An asparagine in a loop near the N-terminus of pseudoazurin, a copper-containing electron carrier, is the landmark of this site, which is built mostly from loops. The target protein comes from Hyphomicrobiales, and the binder is a helical minibinder of 94 residues. All structures and binding effects here are predictions from a model, not experimental findings.

Target sequence: MMSTDPNDPSVAMSFVPAFLKIEKGDTVIFEATQKGHNSATKKGMLPDGAKKWNGRINKSIEVTFDTDGTYGYFCVPHYSVGMVGLILVGDYSVNLEEARKVKQRGKAKKAFNALFEQADALK

Starting binder: GEEERLMRRLERAYERAGPGGAYVAFLEVVYDVLEELGLDAEEMAEPFAILAEAMRRYARERAVEDPRRVMRRVMRRAARRIMRRIRRLRRRRR

This is the structural model for those sequences.
């Protein structure tokens, strides 16, 4: 039986969009349009020289990307249900394989694998 | 102890949010507690996984049982598990 109860985290939760290809200098806004979410960089999924972010739950944050690379991030309350994202900036190949190797768990592993497949399709 | 304090915060949030809004209300309480205890984003993931499991049970069981009764049973267990996990994380930070 499928649940439609809003208290059931088994329903899909995702960043919209979860996959972005942008250029150096672009800005992304993580808008708090629904309660219960944030955005934080995933450890090891960040190019050298770039600053990590960790938005407070329910608070919008704005991130400007001044360093080429592959950026993996997640919603802290919803990592276990696969609410993750990938942002590719400019020459993202510089750390793509390093980011891919970061160990993930459960539904987040499946979600990141799908995102990296999208990145591979750009080649 | 800390488990009972967390449970009282969860119950207060439940009363304000009602049975349909429990999940978001509990997310906010748990986030505040984890932040108060100084956990970083990576460390918070497992406590939230415990909450997610509890909320799947709450959603399923409240369909056939009084929501408040389900909430108390499910969340007392979840609070115990969450605090046990926080205590493990804090011991490893030495």
């Amino acid at each position: 039986m499928m649940s439609t109860d809003p208290n059931d985290p088994s329903v899909a939760m995702s960043f919209v969009p979860a996959f972005l290809k942008i250029e150096k200098g672009d800005t992304v806004i993580f808008e708090a349009t629904q309660k219960g979410h944030n955005s934080a960089t995933k450890k090891g999924m960040l190019p050298d020289g770039a600053k990590k972010w960790n938005g407070r739950i329910n608070k919008s944050i704005e991130v400007t990307f001044d360093t080429d690379g592959t950026y993996g991030y997640f919603c802290v309350p919803h990592y276990s249900v696969g609410m993750v994202g990938l942002i590719l900036v400019g020459d993202y190949s510089v750390n793509l394989e390093e980011a891919r190797k970061v160990k993930q768990r459960g539904k987040a592993k499946k979600a990141f694998n799908a995102l990296f497949e999208q990145a591979d399709a750009l080649k | 102890g800390e488990e009972e304090r967390l449970m009282r915060r969860l119950e207060r949030a439940y009363e304000r949010a009602g049975p349909g809004g429990a999940y978001v209300a509990f997310l906010e309480v748990v986030y505040d507690v984890l932040e108060e205890l100084g956990l970083d984003a990576e460390e918070m993931a497992e406590p939230f996984a415990i909450l997610a499991e509890a909320m799947r049970r709450y959603a399923r069981e409240r369909a056939v049982e009084d929501p408040r009764r389900v909430m108390r049973r499910v969340m007392r267990r979840a609070a115990r598990r969450i605090m046990r996990r926080i205590r493990r994380l804090r011991r490893r930070r030495r």

At the start, the binder's backbone around positions 19 to 23 hydrogen-bonds to that asparagine, target Asn7. Binder helix 2 lies along target Lys35, Gly36 and Ile57, while helix 3 runs from target Lys42 past Val76 and Pro77 to Pro9. Each candidate changes the binder and is compared with the baseline, the best design so far.

With p.Leu27Ile and p.Tyr31His, both in helix 2, predicted affinity is higher. Ile27 keeps leucine's contacts with target Gly36 and Pro77 and adds Ile57. The smaller His31 still touches target Ile57 but leaves target Arg56. The branched side chain may fit this nonpolar patch better, though neither change is tested alone. This becomes the baseline.

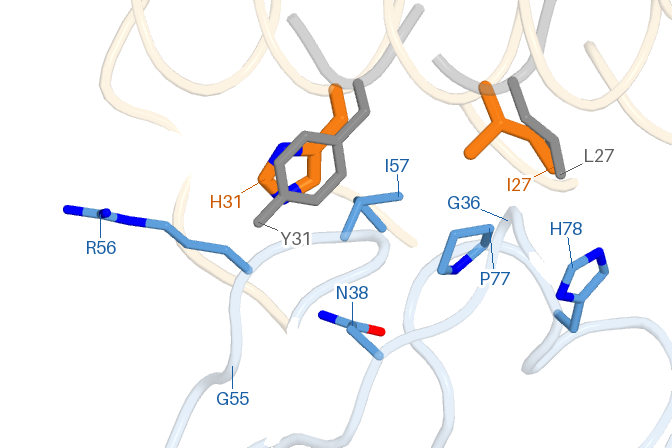
Changes p.Leu27Ile and p.Tyr31His near target Gly36, Ile57 and Pro77, with old side chains gray, new ones orange and target residues blue. The close-ups each come from a single predicted structure, whose polar contacts are dashed; the discussion ignores those that don't recur across predictions.

Combining p.Tyr23Arg, p.Glu42Gln, p.Phe48Tyr and p.Met55Glu is predicted to diminish binding sharply. Arg23 gives up tyrosine's contacts with target Asn7 and Pro9 and its hydrogen bond to His78, and Glu55 leaves the interface. Neutral Gln42 cannot keep the salt bridge to target Lys42, while Tyr48 contacts what phenylalanine did. Any of the losses could contribute.

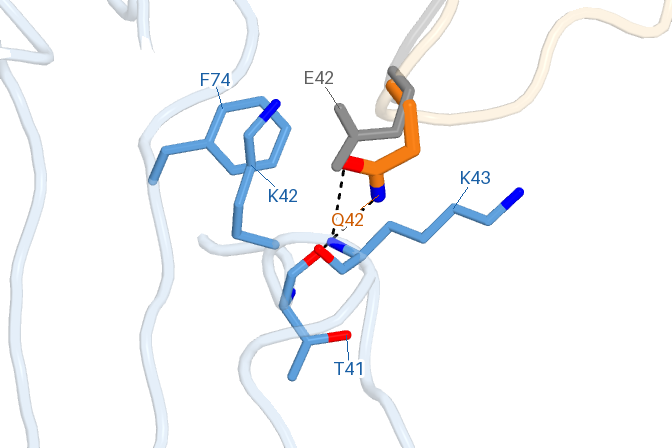
Change p.Glu42Gln beside target Lys42, Lys43 and Phe74.

The helix 3 pair p.Ala52Val and p.Arg56His leaves predicted affinity about level. Val52 trades contact with target Pro9 for glancing ones around Pro77 and Val81, while His56 adds a hydrogen bond to the Pro9 backbone. Several backbone bonds to target Asn7 disappear without evident net cost. The baseline stays.

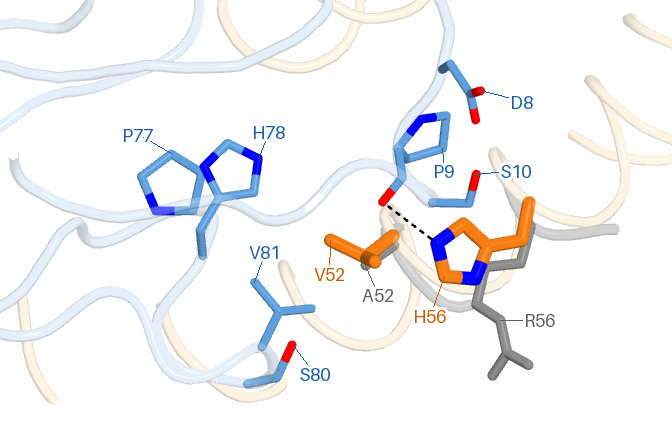
Changes p.Arg56His and p.Ala52Val near target Pro9, Pro77 and Val81.

Together, p.Pro19Glu, p.Tyr23Phe, p.Ile27Phe and p.His31Tyr are computed to be strongly unfavorable. Glu19 loses target Asn7, and Phe23 loses Pro9 and His78. Phe27 exchanges isoleucine's patch for target His78, perhaps because the ring is too bulky there. New hydrogen bonds from Tyr31 to target Asn54 and Gly55 do not compensate.

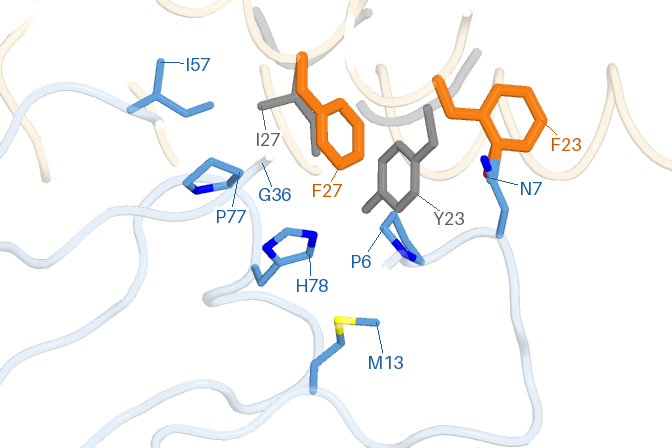
Changes p.Ile27Phe and p.Tyr23Phe near target Asn7, Ile57 and His78.

Predicted affinity is much lower with p.Val24Gln and p.Ala49Gln. Gln24 keeps valine's contact with target Lys35 and adds a hydrogen bond to the Pro6 backbone, while position 49 still only brushes target Ser80. Backbone bonds to target Asn7 are lost, but the preceding level result shared those losses, so the contacts leave this drop unexplained.

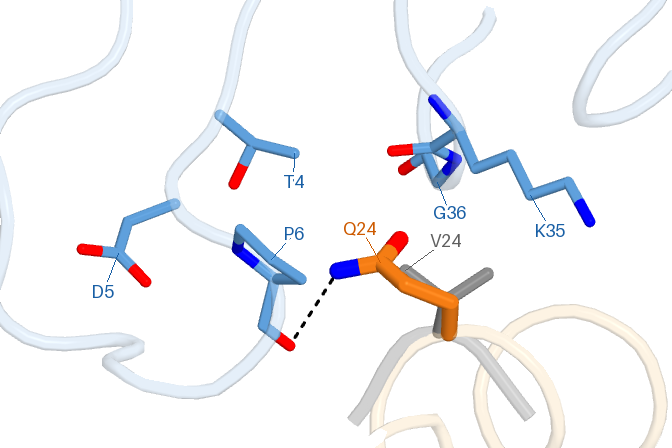
Change p.Val24Gln beside target Pro6 and Lys35.

Pairing p.Tyr23Phe with p.Glu42Ser is predicted to diminish binding greatly. Phe23 stays against target Asn7 and Pro9 but lacks the hydroxyl that bonded to His78. Ser42 keeps a hydrogen bond to the target Lys43 backbone, but is too short and uncharged to preserve glutamate's packing and salt bridge.

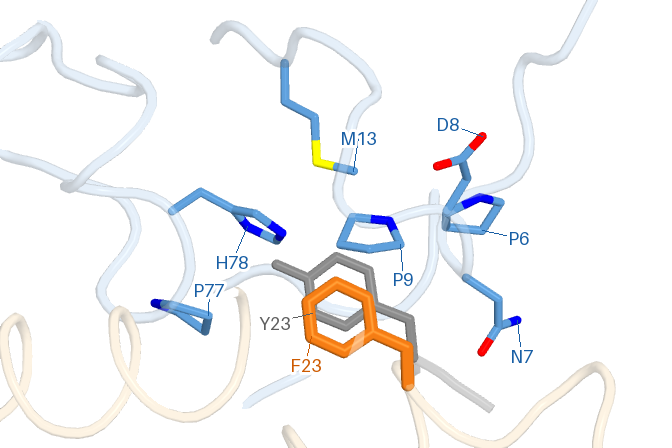
Change p.Tyr23Phe near target Asn7, Pro9 and His78.

The changes p.Ala49Thr and p.Ala52Arg are computed to be unfavorable. Both new side chains hydrogen-bond to target Ser80, and Arg52 adds Val81 to alanine's contact with Pro9. However, binder Pro19, Ala22 and Met55 lose target Asn7. The added polar bonds may not repay the cost of shedding water.

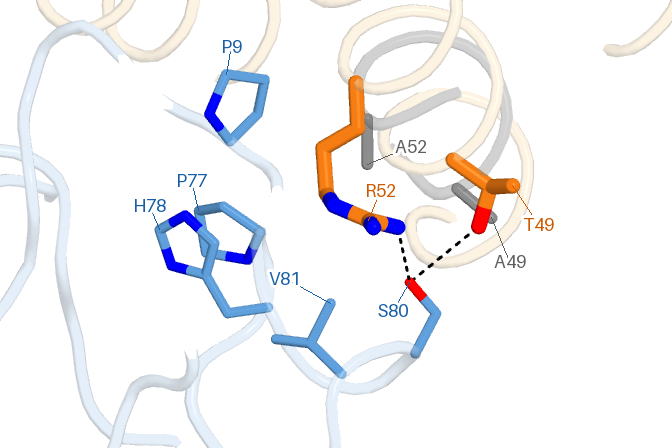
Changes p.Ala52Arg and p.Ala49Thr near target Pro9, Ser80 and Val81.

For p.Gly20Ala, p.Tyr23Phe, p.Glu65Ala and p.Leu89Arg, predicted affinity is far lower. Ala20 loses glycine's backbone bond to target Asn7, and Phe23 retains only Pro9. Positions 65 and 89 lie outside the interface, so disruption around the target's Asn7 loop is the likelier cause.

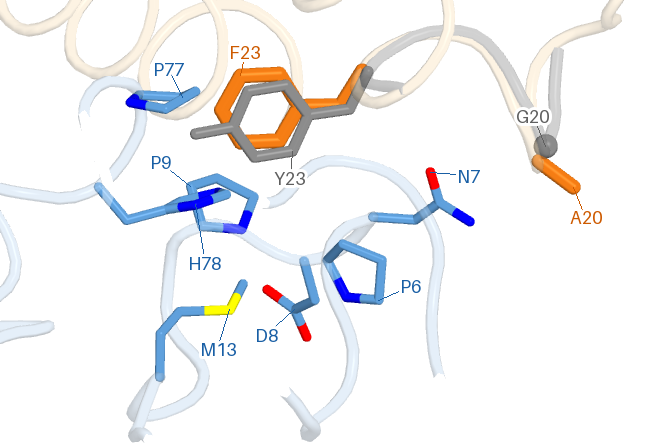
Changes p.Tyr23Phe and p.Gly20Ala near target Asn7, Pro9 and His78.

The set p.Tyr14Val, p.Ala59Leu, p.Glu61Leu and p.Met83Trp is computed to be roughly neutral and is not kept. Leu59 touches target Asp8 as alanine did, and the other changed positions have no lasting target contact. Binder Tyr58 slips off target Asn7 with little apparent effect.

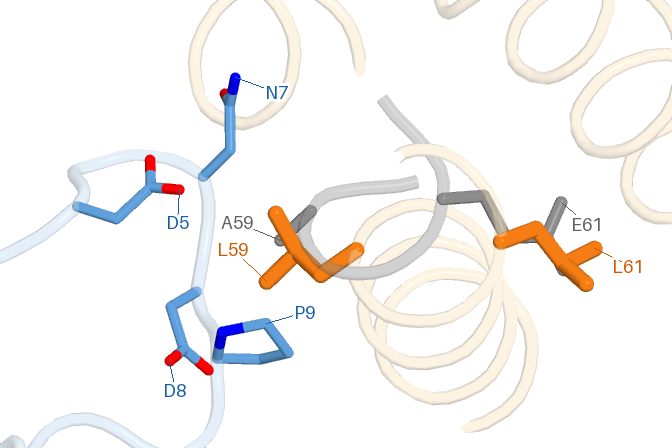
Changes p.Ala59Leu and p.Glu61Leu, shown with target Asn7 and Asp8.

A candidate carrying p.Pro19Asn, p.Ile27His, p.Phe48Val and p.Met55Asn has much lower predicted affinity. The binder shifts on the target. His27 moves to target Met13 and His78, Val48 loses Val76, Asn19 loses Asn7, and Asn55 only grazes Pro9. Making these nonpolar side chains smaller or more polar plausibly removes what held the helices in place.

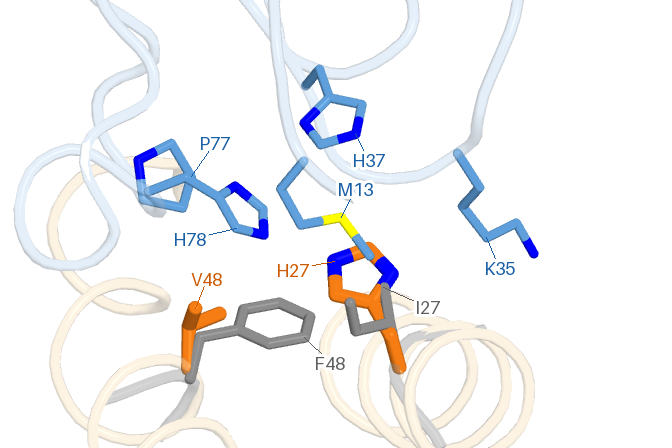
Changes p.Ile27His and p.Phe48Val near target Met13, Pro77 and His78, with the old binder laid onto the new pose.

Introducing p.Glu42Arg and p.Arg62Met is computed to be highly unfavorable. Arg42 replaces the salt bridge to target Lys42 with a positive charge close to Lys43, which should repel it. Met62 also forfeits arginine's salt bridge to target Asp5.

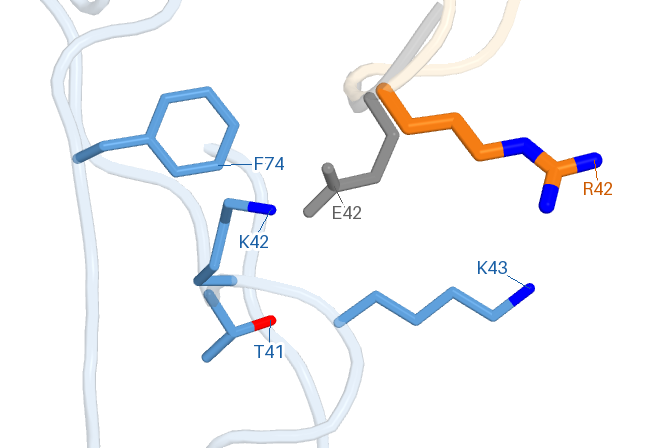
Change p.Glu42Arg beside target Lys42 and Lys43.

Predicted affinity is also far lower with p.Glu42Ala, p.Phe48Tyr, p.Tyr58Phe and p.Arg62Gln. Ala42 loses both target lysines and merely skims Phe74. Phe58 and Gln62 release target Asn7 and Asp5, while Tyr48 stays on Val76 and Pro77. The missing negative charge at 42 is a recurring suspect.

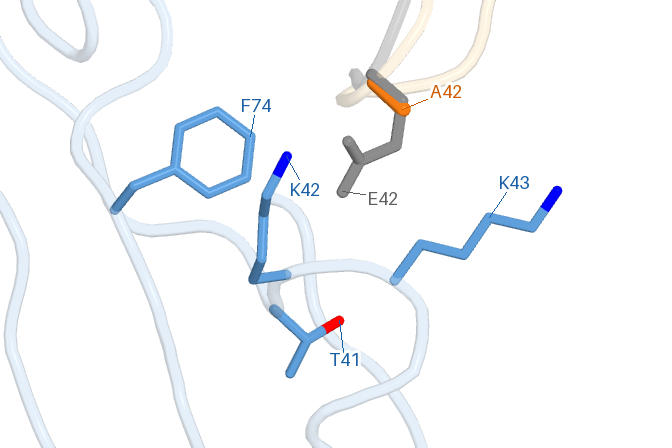
Change p.Glu42Ala beside target Lys42, Lys43 and Phe74.

The combination of p.Glu42Asp, p.Ala52Val, p.Glu61Leu and p.Arg90Leu is predicted to boost binding. Asp42 keeps the salt bridge to target Lys42, the backbone bond to Lys43 and the contact with Phe74, using a shorter side chain that may lose less freedom on binding. Val52 touches the target only lightly, and Leu61 and Leu90 make no lasting contact. Val52 and Leu61 each appeared in level candidates, which points toward Asp42 without isolating it. All four changes enter the new baseline.

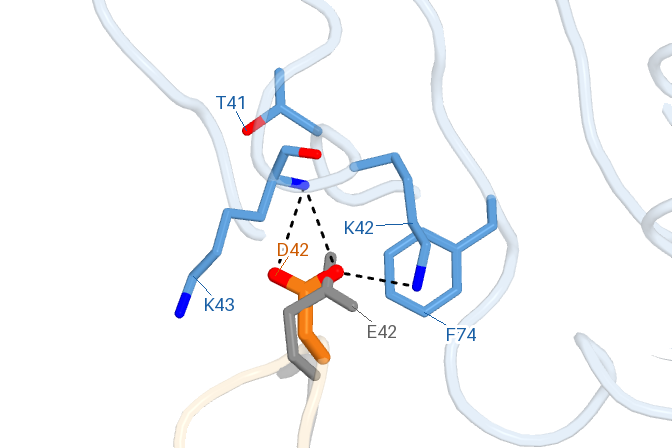
Change p.Glu42Asp beside target Lys42, Lys43 and Phe74.

With p.Ile27Met and p.Asp42Glu, predicted affinity is much lower. Met27 swaps target Ile57 for His78, and binder Val24 loses target Gly36. Glu42 keeps the salt bridge and backbone bond, so charge alone cannot explain the result. The fit at 27, the length at 42, or both may matter.

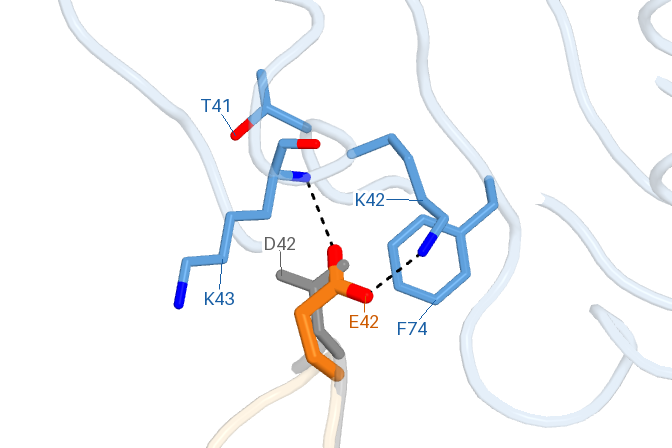
Change p.Asp42Glu beside target Lys42, Lys43 and Phe74.

Making p.Gly21Asn, p.Met44Leu, p.Glu46Arg and p.Met55Ala is predicted to diminish binding. Asn21 gains a hydrogen bond to target Asn7 as binder Gly20 loses one, and Leu44 and Ala55 stay against target Val76 and Pro9, respectively. The clearest loss is the Glu46 salt bridge to target Arg105, which another arginine cannot supply.

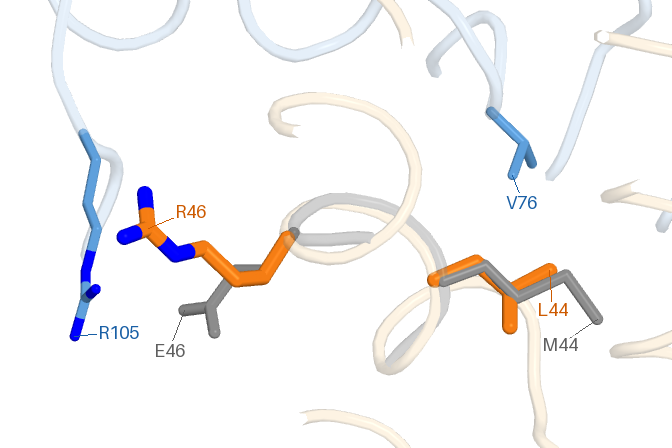
Changes p.Met44Leu and p.Glu46Arg with target Val76 and Arg105.

The pair p.Val24Lys and p.Ala41Met is computed to be very unfavorable. Lys24 abandons valine's place against target Pro6, Lys35 and Gly36 for Gln34, perhaps avoiding the like charge of Lys35. Met41 presses more fully on target Ala40, Asn54 and Val76, but neighboring binder Asp42 loses target Phe74.

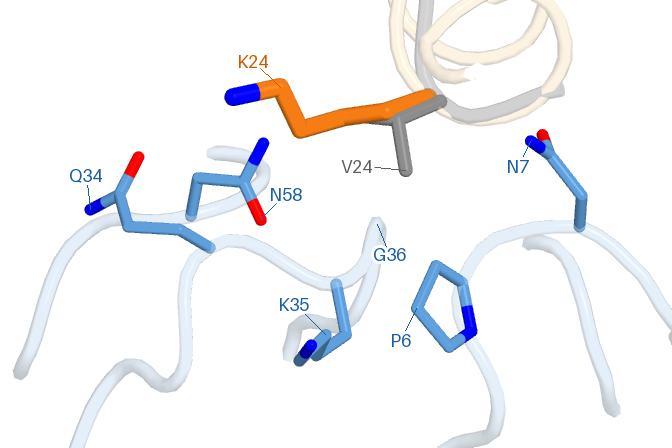
Change p.Val24Lys near target Pro6, Gln34 and Lys35.

Predicted affinity hardly moves with p.Tyr23Glu and p.Ala59Gln. Glu23 keeps only target Pro6, losing Asn7, Pro9 and the bond to His78, while Gln59 just reaches Asn7. The contacts do not explain this tolerance, which cautions against blaming earlier drops on the tyrosine's hydrogen bond alone. The baseline is unchanged.

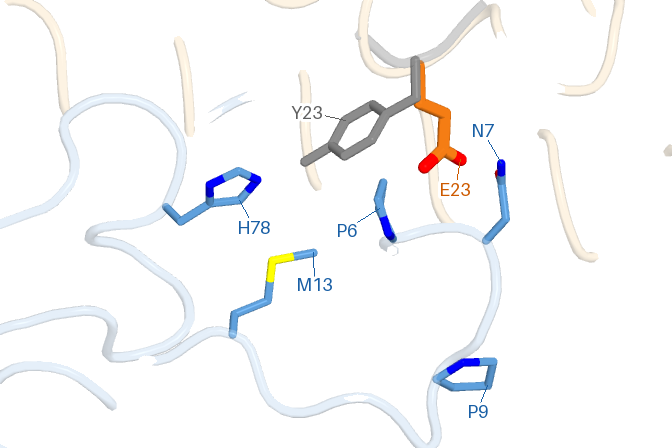
Change p.Tyr23Glu near target Pro6, Pro9 and His78.

Applying p.Pro47Val and p.Arg56His is computed to be about neutral, and neither is kept. Position 47 remains off the interface. His56 stays on target Pro9, moves the backbone hydrogen bond to Ser10 and removes a positive charge near Lys107, apparently an even trade.

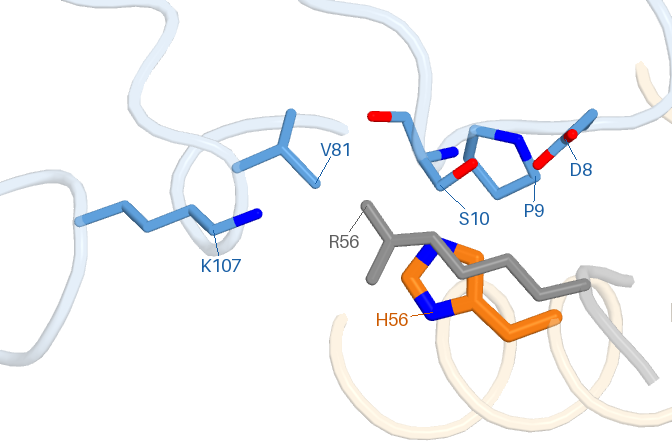
Change p.Arg56His near target Pro9, Ser10 and Lys107.

The changes p.Val24Tyr and p.Asp42Met are predicted to diminish binding severely. The larger Tyr24 keeps target Pro6 and Lys35 but loses Gly36. Uncharged Met42 only rests against target Lys43, without aspartate's salt bridge or hydrogen bond.

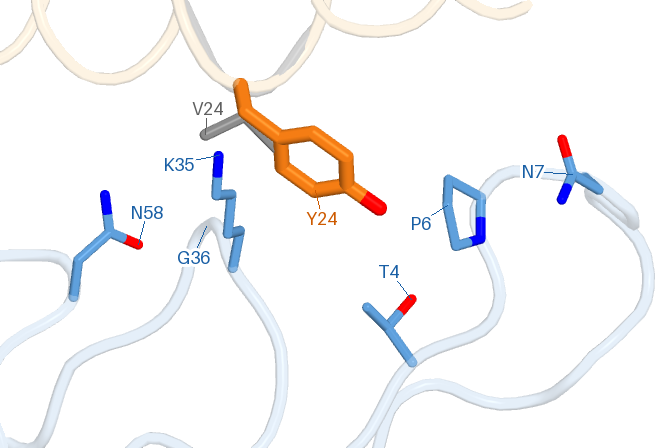
Change p.Val24Tyr near target Pro6, Lys35 and Gly36.

The best design overall carries p.Leu27Ile, p.Tyr31His, p.Glu42Asp, p.Ala52Val, p.Glu61Leu and p.Arg90Leu. Its predicted affinity is far higher than the starting binder's, and its interface is modelled with confidence.

Final binder: GEEERLMRRLERAYERAGPGGAYVAFIEVVHDVLEELGLDADEMAEPFAILVEAMRRYARLRAVEDPRRVMRRVMRRAARRIMRRIRRLLRRRR

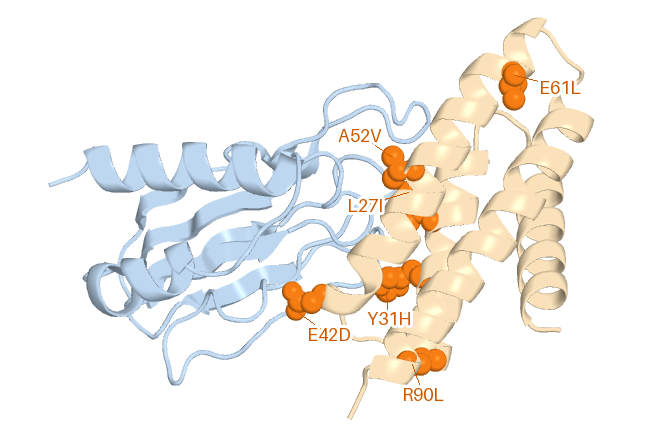
The final complex, with the target pale blue, the binder pale orange and side chains that differ from the start as orange spheres.

The predictions favor an acid at binder position 42, preferably aspartate, facing target Lys42 and Lys43, with Glu46 paired to target Arg105. They favor compact, branched nonpolar side chains in helix 2: Val24 against target Pro6, Lys35 and Gly36, and Ile27 against Gly36, Ile57 and Pro77, accompanied by His31. Binder Met44, Phe48 and Met55 cover target Val76, Pro77 and Pro9, while Gly20 and Tyr23 meet the Asn7 loop, although glutamate at 23 is tolerated in one candidate and binder position 56 accepts arginine or histidine. Since changes always come in groups, these preferences are inferences. The predictions argue against neutral or positive residues at 42, a positive one at 46, long or aromatic replacements at 24 and 27, and counting on extra hydrogen bonds to make up for disturbed packing.